# A nanobody against a bacterial mannose-6-phosphate isomerase domain

We start with a 116-residue nanobody that sits on strands and loops of its target, using its framework as well as its CDR loops. The target is a bacterial mannose-6-phosphate isomerase type II C-terminal domain-containing protein.

Here is the target: MVPRGPAEDVRLATARLASENRDEHIFHRKVHRSWGSYQEVDAGDRFKVKRFVVRLAGRLSPQAHEHRAEHRIVVRGTARVTRGYETFLLGENQSTYIPPRVPHRLENSGVGSLHLVEVQSGDYLGKDDIVRYDDLYGRA

And here is the starting nanobody: QVQLQESGGGLVQAGGSLRLSCAASGNLSDFEAVGWYRQAPGKEREFVAGIVEVFTDYADSVKGRFTISRDNAKNTVYLQMNSLKPEDTAVYYCAAKHTLSYGVYWGQGTQVTVSS

Predicted structure:
């Protein structure tokens, strides 16, 4: 017996969302920010899935979350990720995990758009579960 | 301060190939990212290809036909363009992004014209 792969699981979740969510356009509404935009594309009991588009030279504020973990996959472009005390690049098809309570920052390090998919996981996924930092990683 | 100069453009028949070069007057190692954009008449400038260290990125319209590469010894970025189509006709611009992210340096552009 072969387990269902991640690509198959995503396809099934997308089909279920389309059949069950009567307010799909509101649920999928794009949220604009100075660095680009994101859309929530699915949610369930313990998870949310978001698509991010980060503009050229775009940079999200350093932040941390008390109750949720984040799993991020780069689908186009190149990201610079700062996670705790580590900074590293992620290219197409690479991914990273950010534990709860770990400060982190996402930057577009390339000359094109950065596209990524994020799965949030945990017992509490409210939008208020965020601490932002002004200059945590500003120093070289 | 840093100047980027493109070369290698010209007129080519559909299905043909060209190689664009971008020579930098400064040190390309000071830039975290380099790449190519293009602008066709009446359209917005669009991303074509980029490179950050070993990572490359391509617009969907050019994947499999174009290849970006970097020669640090020659301080030059290349765009090998194969299987050219009339819709590839545009002015091609070299772009470089400084490590500090203060902006993007642009070249003057080189014309590529693909005849049907």
């Amino acid at each position: 017996m072969v387990p269902r792969g991640p690509a198959e699981d995503v396809r099934l979740a997308t089909a279920r969302l389309a059949s069950e969510n009567r307010d799909e356009h509101i649920f999928h509404r794009k949220v604009h920010r100075s660095w680009g935009s994101y859309q929530e594309v699915d949610a369930g009991d313990r998870f949310k899935v978001k698509r991010f588009v980060v503009r050229l030279a775009g940079r999200l504020s350093p932040q941390a979350h008390e109750h949720r973990a984040e799993h991020r996959i780069v689908v186009r472009g190149t990201a610079r990720v700062t996670r705790g005390y580590e900074t590293f690049l992620l290219g197409e098809n690479q991914s990273t995990y950010i534990p709860p309570r770990v400060p982190h920052r996402l930057e577009n390090s390339g000359v094109g758009s950065l596209h990524l998919v994020e799965v949030q996981s945990g017992d509490y996924l409210g939008k208020d579960d965020i601490v932002r930092y002004d200059d945590l990683y500003g120093r070289a | 301060q840093v100047q980027l100069q493109e070369s290698g453009g010209g007129l080519v028949q559909a299905g043909g190939s060209l190689r664009l070069s971008c020579a930098a007057s400064g040190n390309l190692s000071d830039f975290e990212a380099v790449g190519w954009y293009r602008q066709a008449p009446g359209k917005e400038r669009e991303f074509v290809a980029g490179i950050v260290e070993v990572f490359t990125d391509y617009a969907d319209s050019v994947k499999g036909r174009f290849t970006i590469s970097r020669d640090n010894a020659k301080n030059t970025v290349y765009l090998q363009m194969n299987s050219l189509k009339p819709e590839d006709t545009a002015v091609y611009y070299c772009a470089a992004k400084h490590t500090l992210s203060y902006g993007v340096y642009w070249g003057q552009g080189t014309q590529v014209t693909v005849s049907s």

Every structure and binding outcome we discuss is computed, not measured. Numbering is sequential along each chain, with no antibody scheme.

The binder's framework residues Tyr37 and Phe47 meet target Val111. In CDR2, Val52, Glu53 and Phe55 cover the patch around target Thr78 and Leu89, while Val104 in CDR3 rests against target Leu56. Salt bridges join binder Glu32 to target Arg80, and binder Asp60 to target Arg76.

## Round 1: p.Leu100Ser

Introduced into the binder, p.Leu100Ser improves the predicted affinity, and we carry it forward. Neither side chain holds a lasting contact with the target from this CDR3 position, so the contacts don't explain the gain.

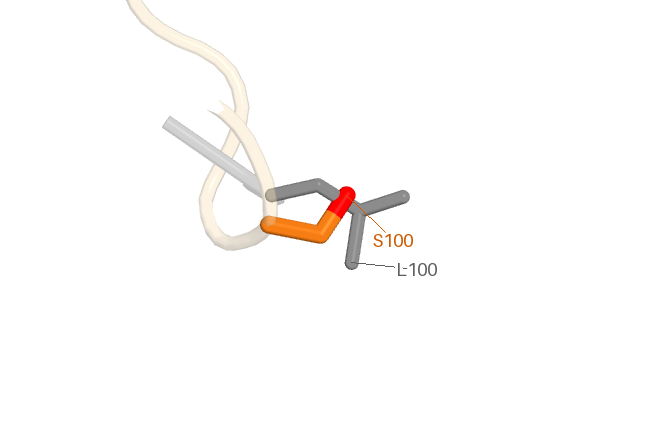
Here is p.Leu100Ser, old side chain gray and new one orange; target residues would be blue, but none is close enough to draw. The close-ups each come from a single predicted structure, whose polar contacts are dashed; the text goes by what most predictions agree on, which may be fewer bonds.

## Round 2: p.Glu32Leu

The p.Glu32Leu variant is predicted to be a far weaker binder than the best design so far. This CDR1 position still touches target Ser109, but leucine cannot make glutamate's salt bridge to target Arg80. That loss probably outweighs a new hydrogen bond from binder Lys97 to the backbone of target Asn108. We keep glutamate.

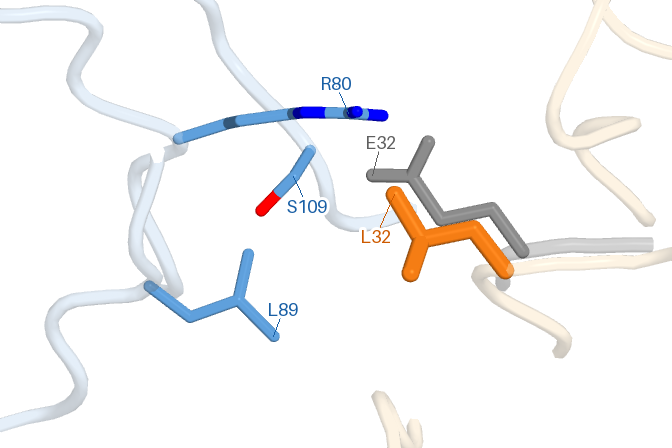
We see p.Glu32Leu with target Arg80, Leu89 and Ser109.

## Round 3: p.Gly35Asp

Now p.Gly35Asp: probably far looser than the best design so far, the prediction says. Binder Gly35, in CDR1, just grazes target Val111, and with aspartate the nanobody cannot be placed reliably. A charged side chain plausibly fits badly beside that hydrophobic valine. Glycine stays.

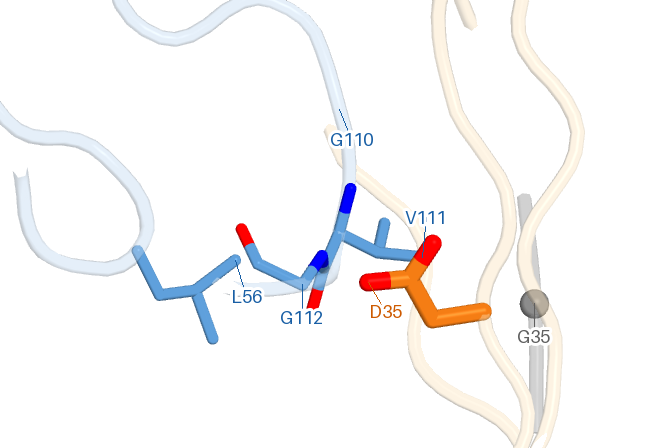
The p.Gly35Asp variant is laid onto the earlier pose, by target Leu56, Gly110, Val111 and Gly112.

## Round 4: p.Ala33Ser + p.Val34Phe + p.Tyr102Arg

Introduced together, p.Ala33Ser + p.Val34Phe + p.Tyr102Arg improve the computed affinity, and we keep all three. Ser33 retains alanine's contact with target Gly110 and adds a hydrogen bond to the backbone of target Ser109. Position 34 still only brushes target Val111, while Arg102 gives up tyrosine's contact with target Ala140 and finds no stable partner.

Elsewhere, binder Lys97 meets target Ser109, and the backbone of binder Thr99 hydrogen-bonds to target Arg80. The serine hydroxyl is a tempting explanation, but we cannot credit any one change.

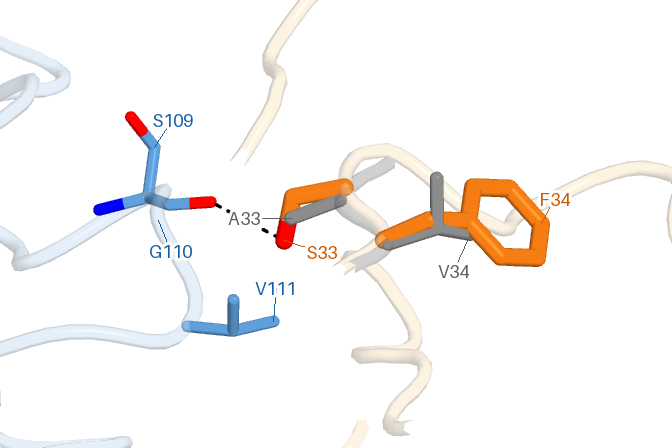
Here p.Ala33Ser + p.Val34Phe appear with target Ser109, Gly110 and Val111.

## Round 5: p.Val104Leu

The p.Val104Leu variant is about level with the best design so far in modelled binding. The longer side chain reaches target Val111 as well as Leu56, and binder Lys63 gains a salt bridge to target Glu92. But binder Tyr37 stops packing against Val111, among other losses, so the effects may cancel. We stay with valine.

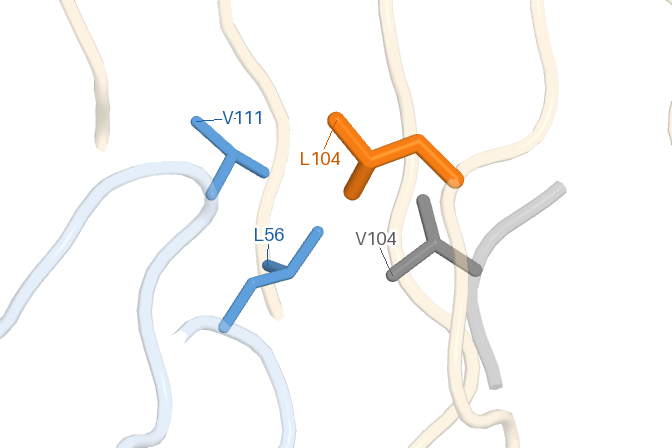
This is p.Val104Leu with target Leu56 and Val111.

## Round 6: p.Val52Thr

Take p.Val52Thr: expected to be looser than the best design so far. In CDR2, valine touches target Thr78 and Ser109, whereas threonine keeps only Thr78. Nearby, binder Glu53 and Asp57 lose their packing against target Leu89 and Gly77. Trading a methyl for a hydroxyl may unsettle this patch, and valine stays.

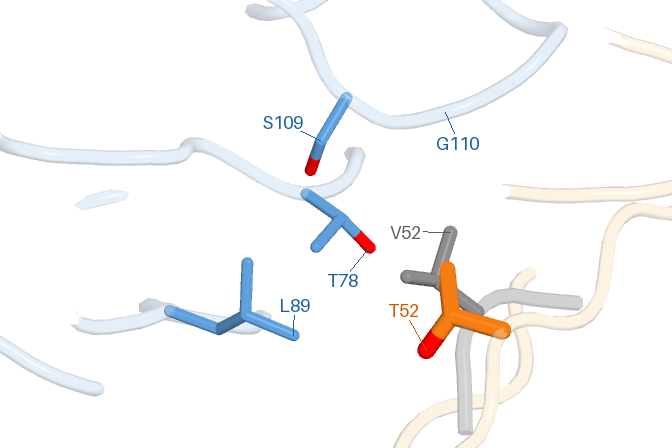
We see p.Val52Thr with target Thr78, Leu89, Ser109 and Gly110.

## Round 7: p.Thr99Arg

Introduced into CDR3, p.Thr99Arg leaves the predicted affinity about the same. The backbone hydrogen bond to target Arg80 goes, and a positive charge now sits near that arginine. A new bond from the backbone of binder Tyr58 to target Arg76 may compensate. We keep threonine.

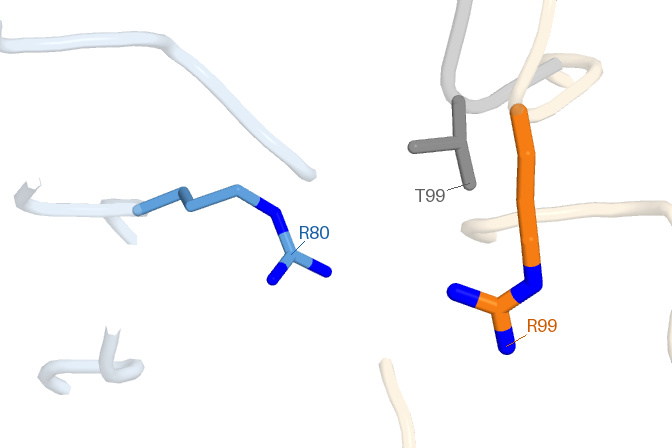
Here is p.Thr99Arg with target Arg80.

## Round 8: p.Gly35Ile

The p.Gly35Ile variant is computed to be a much weaker binder than the best design so far. Glycine's light touch on target Val111 again gives way to an uncertain placement. Since hydrophobic and charged replacements both fare badly, the likely problem is lack of room. Glycine stays.

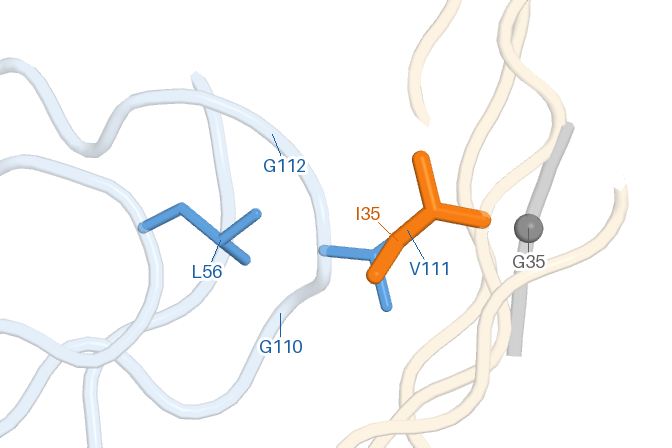
The p.Gly35Ile variant is laid onto the earlier pose, near target Leu56, Gly110, Val111 and Gly112.

## Round 9: p.Ser33Gln

Consider p.Ser33Gln: predicted to be far looser than the best design so far. Serine lies against target Gly110 and bonds to the backbone of target Ser109; with glutamine, no dependable arrangement emerges. Glutamine can hydrogen-bond too, but is probably too long for so close an approach. We retain serine.

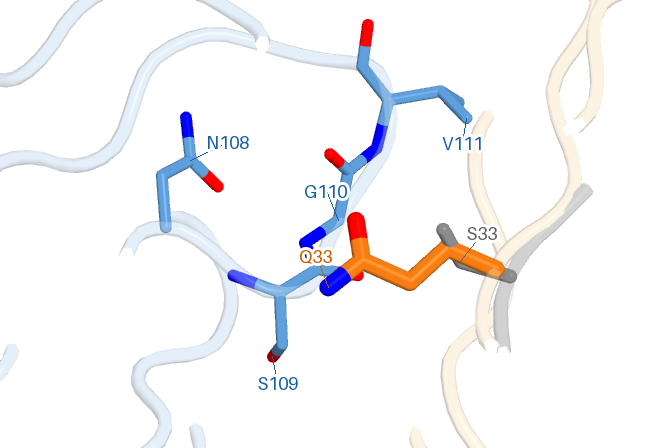
We see p.Ser33Gln laid onto the earlier pose, with target Asn108 through Val111.

## Round 10: p.Phe34Asn

With p.Phe34Asn in the binder, modelled affinity is roughly conserved. Either residue only skims target Val111, which suggests this side chain matters little to the interface. Binder Lys97 and Thr99 lose contacts with target Ser109 and Arg80, respectively, at no evident cost. Phenylalanine stays.

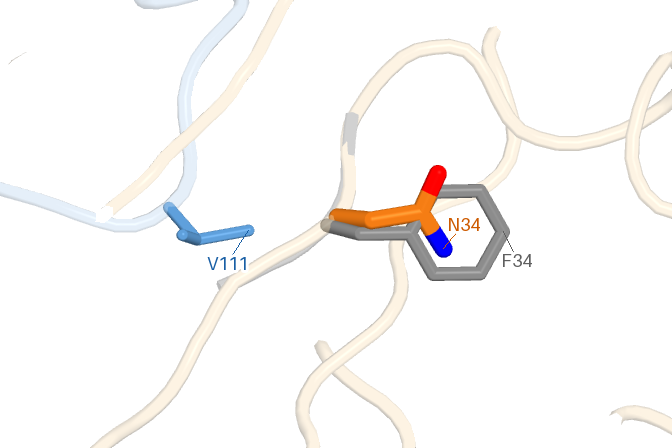
This is p.Phe34Asn with target Val111.

## Round 11: p.Glu32Ala + p.Phe34Asn + p.Tyr58Leu

The p.Glu32Ala + p.Phe34Asn + p.Tyr58Leu variant is predicted to bind far more weakly than the best design so far. Its position on the target is unresolved, and we drop it. Asn34 was tolerated alone, and binder Tyr58 only grazed target Arg76. Losing Glu32's salt bridge to target Arg80 is therefore the main suspect, as in round 2, though it isn't isolated here.

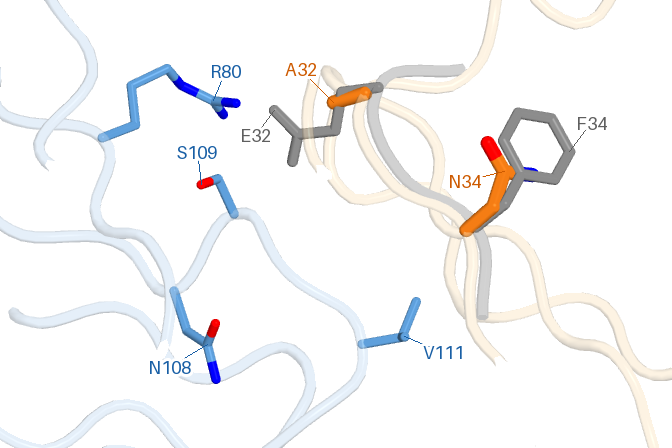
Here p.Glu32Ala + p.Phe34Asn are laid onto the earlier pose, with target Arg80, Asn108, Ser109 and Val111.

## Round 12: p.Ser33Arg + p.Phe55Gly + p.Tyr58Lys

Now p.Ser33Arg + p.Phe55Gly + p.Tyr58Lys: expected to be much looser than the best design so far. No trustworthy complex emerges, so we reason from the old contacts. Arginine may crowd target Ser109 and Gly110. Glycine removes the ring that covered target Thr78, Leu89, Gly91 and Gln94, and lysine could bring positive charge near target Arg76. Any of these might hurt, and we keep none.

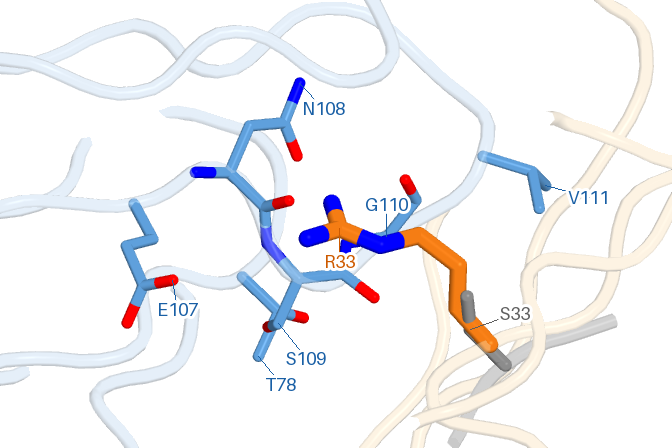
The p.Ser33Arg change is laid onto the earlier pose, with target Thr78 and Glu107 through Val111.

## Round 13: p.Val52Thr + p.Tyr58Asp + p.Ala95Ser

Introduced together, p.Val52Thr + p.Tyr58Asp + p.Ala95Ser severely compromise the predicted affinity. The nanobody has no convincing placement, and we move on without them. Thr52, beside target Thr78, was already unfavorable alone. Binder Tyr58 and Ala95 made only glancing contact with target Arg76 and Val111, so the contacts don't explain the larger drop.

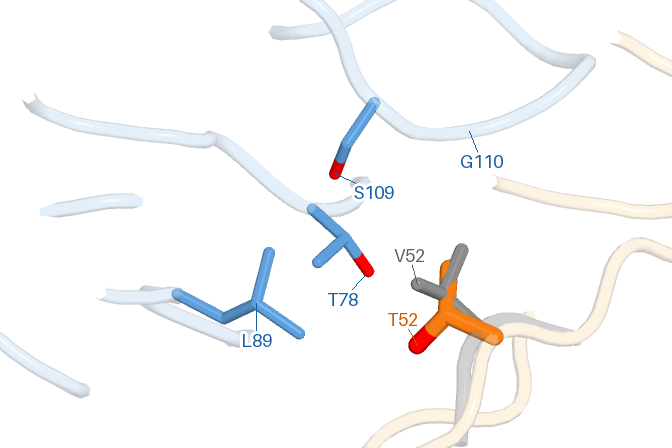
We see p.Val52Thr laid onto the earlier pose, with target Thr78, Leu89, Ser109 and Gly110.

## Round 14: p.Thr99Leu + p.Ser100Ile + p.Arg102Met

The p.Thr99Leu + p.Ser100Ile + p.Arg102Met variant is modelled as a far weaker binder than the best design so far. Position 99 loses its backbone bond to target Arg80, and position 100 loses a contact that serine by now makes with target Ala140. Met102, replacing an unengaged arginine, only skims the target around Arg59 and Glu107. Despite new hydrogen bonds elsewhere, this much hydrophobicity may suit that polar surface poorly. We leave all three behind.

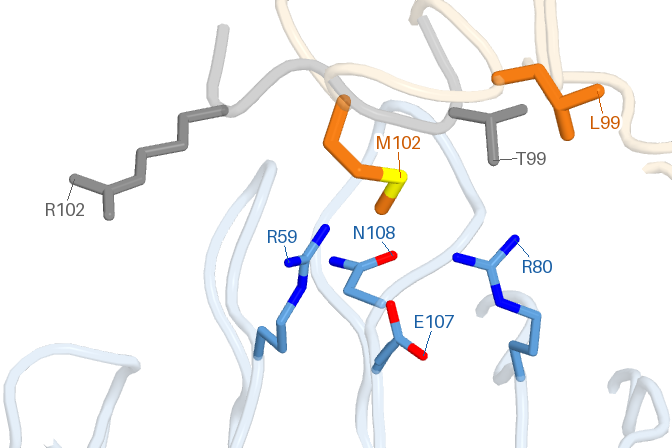
Here are p.Arg102Met + p.Thr99Leu, with the old binder laid onto the new pose, by target Arg59, Arg80, Glu107 and Asn108.

## Round 15: p.Gly103Val

Take p.Gly103Val: probably indistinguishable from the best design so far in computed binding. Glycine's faint contact with target Ala57 disappears, as does binder Thr99's bond to target Arg80. Gains elsewhere, including a salt bridge from binder Asp57 to target Arg76, may balance that. We keep glycine.

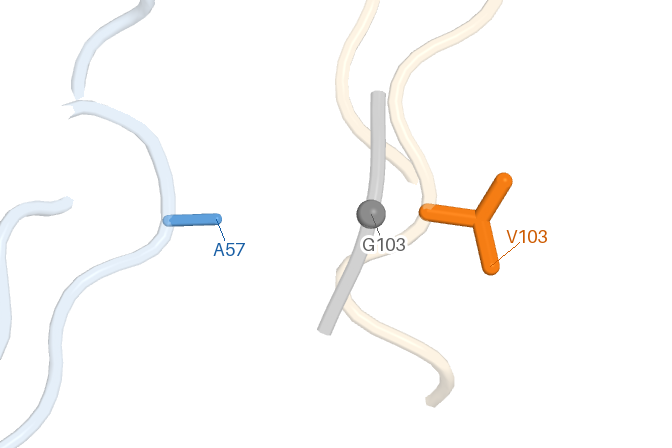
This is p.Gly103Val with target Ala57.

## Round 16: p.Lys97Leu

Introduced into CDR3, p.Lys97Leu improves the predicted affinity, and we carry it forward. Leucine touches target Ala57 and Ser109 just as lysine did, but without the charge. The backbone of binder Ser100 now bonds to target Arg59, and binder Arg102 bonds to the backbone of target Ala57, although binder Glu32, Ser33 and Thr99 give up some contact. A neutral side chain may let the loop settle better against this arginine-bearing surface.

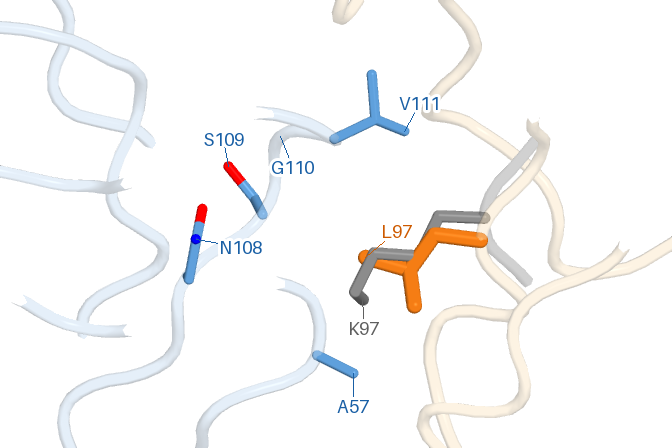
We see p.Lys97Leu with target Ala57 and Asn108 through Val111.

## Round 17: p.Arg102Pro

The p.Arg102Pro variant is expected to be a weaker binder than the best design so far. By now Arg102 forms a salt bridge with target Glu107, bonds to the backbones of target Ala57 and Asn108, and lies against target Arg59 despite their like charges. Proline, with no charge or hydrogen-bond donor, keeps none of this, which probably explains the loss. Arginine stays.

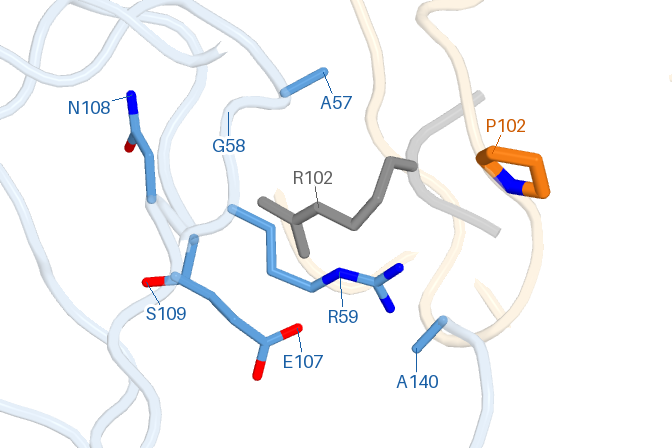
Here is p.Arg102Pro with target residues including Ala57, Arg59, Glu107 and Asn108.

## Round 18: p.Thr99Glu

Consider p.Thr99Glu: predicted to bind about as tightly as the best design so far. Threonine rests against target Arg80, whereas glutamate makes a salt bridge to it and a hydrogen bond to target Ser109. The cost of stripping water from the charge may offset those bonds. We keep threonine.

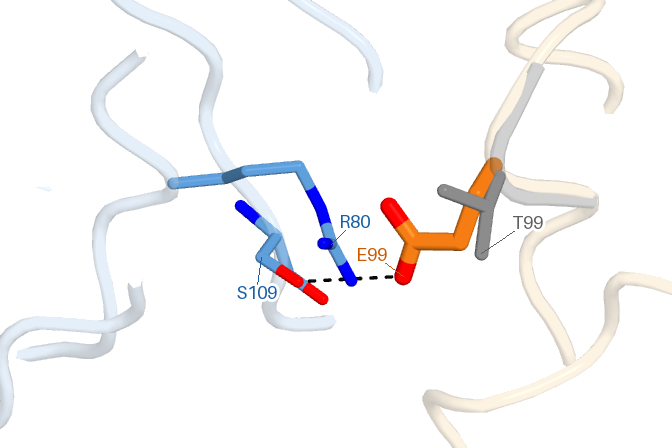
This is p.Thr99Glu with target Arg80 and Ser109.

## What this target wants

The best design overall carries p.Ala33Ser + p.Val34Phe + p.Lys97Leu + p.Leu100Ser + p.Tyr102Arg. It is predicted to bind far better than the start, with a confidently modelled interface.

Here is its sequence: QVQLQESGGGLVQAGGSLRLSCAASGNLSDFESFGWYRQAPGKEREFVAGIVEVFTDYADSVKGRFTISRDNAKNTVYLQMNSLKPEDTAVYYCAALHTSSRGVYWGQGTQVTVSS

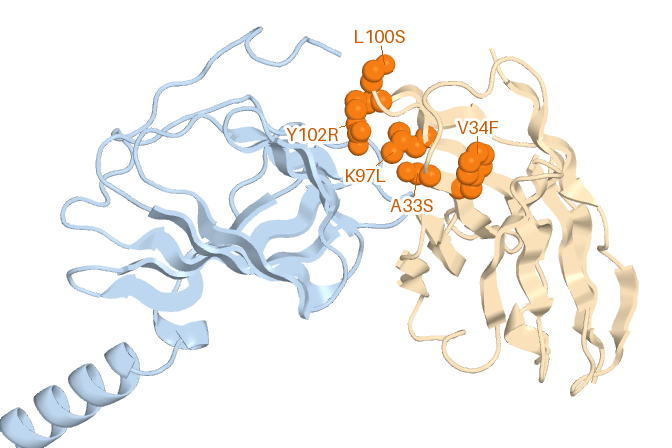
The whole final complex shows the target in pale blue, the binder in pale orange and the changed side chains as orange spheres.

The predictions favor a binder that holds target Val111 with aromatic Tyr37 and Phe47, covers target Thr78 and Leu89 with nonpolar Val52 and Phe55, and pairs Asp60 with target Arg76. Of these binder positions, only 52 was changed alone.

In CDR1, they favor small residues against the target's Ser109 to Val111 loop: serine at 33 and glycine at 35. Glutamate at 32 also looks worth keeping, although its salt bridge to target Arg80 is not among the final contacts. In CDR3, they favor leucine over lysine at 97, serine at 100, and an arginine at 102 that reaches target Glu107 and the nearby backbone. Binder positions 34, 99, 103 and 104 tolerate the single changes tried.

Finally, the predictions argue against bulk at binder positions 33 and 35, removing the acid at 32, a hydroxyl at 52, proline at 102, and making 99, 100 and 102 hydrophobic together.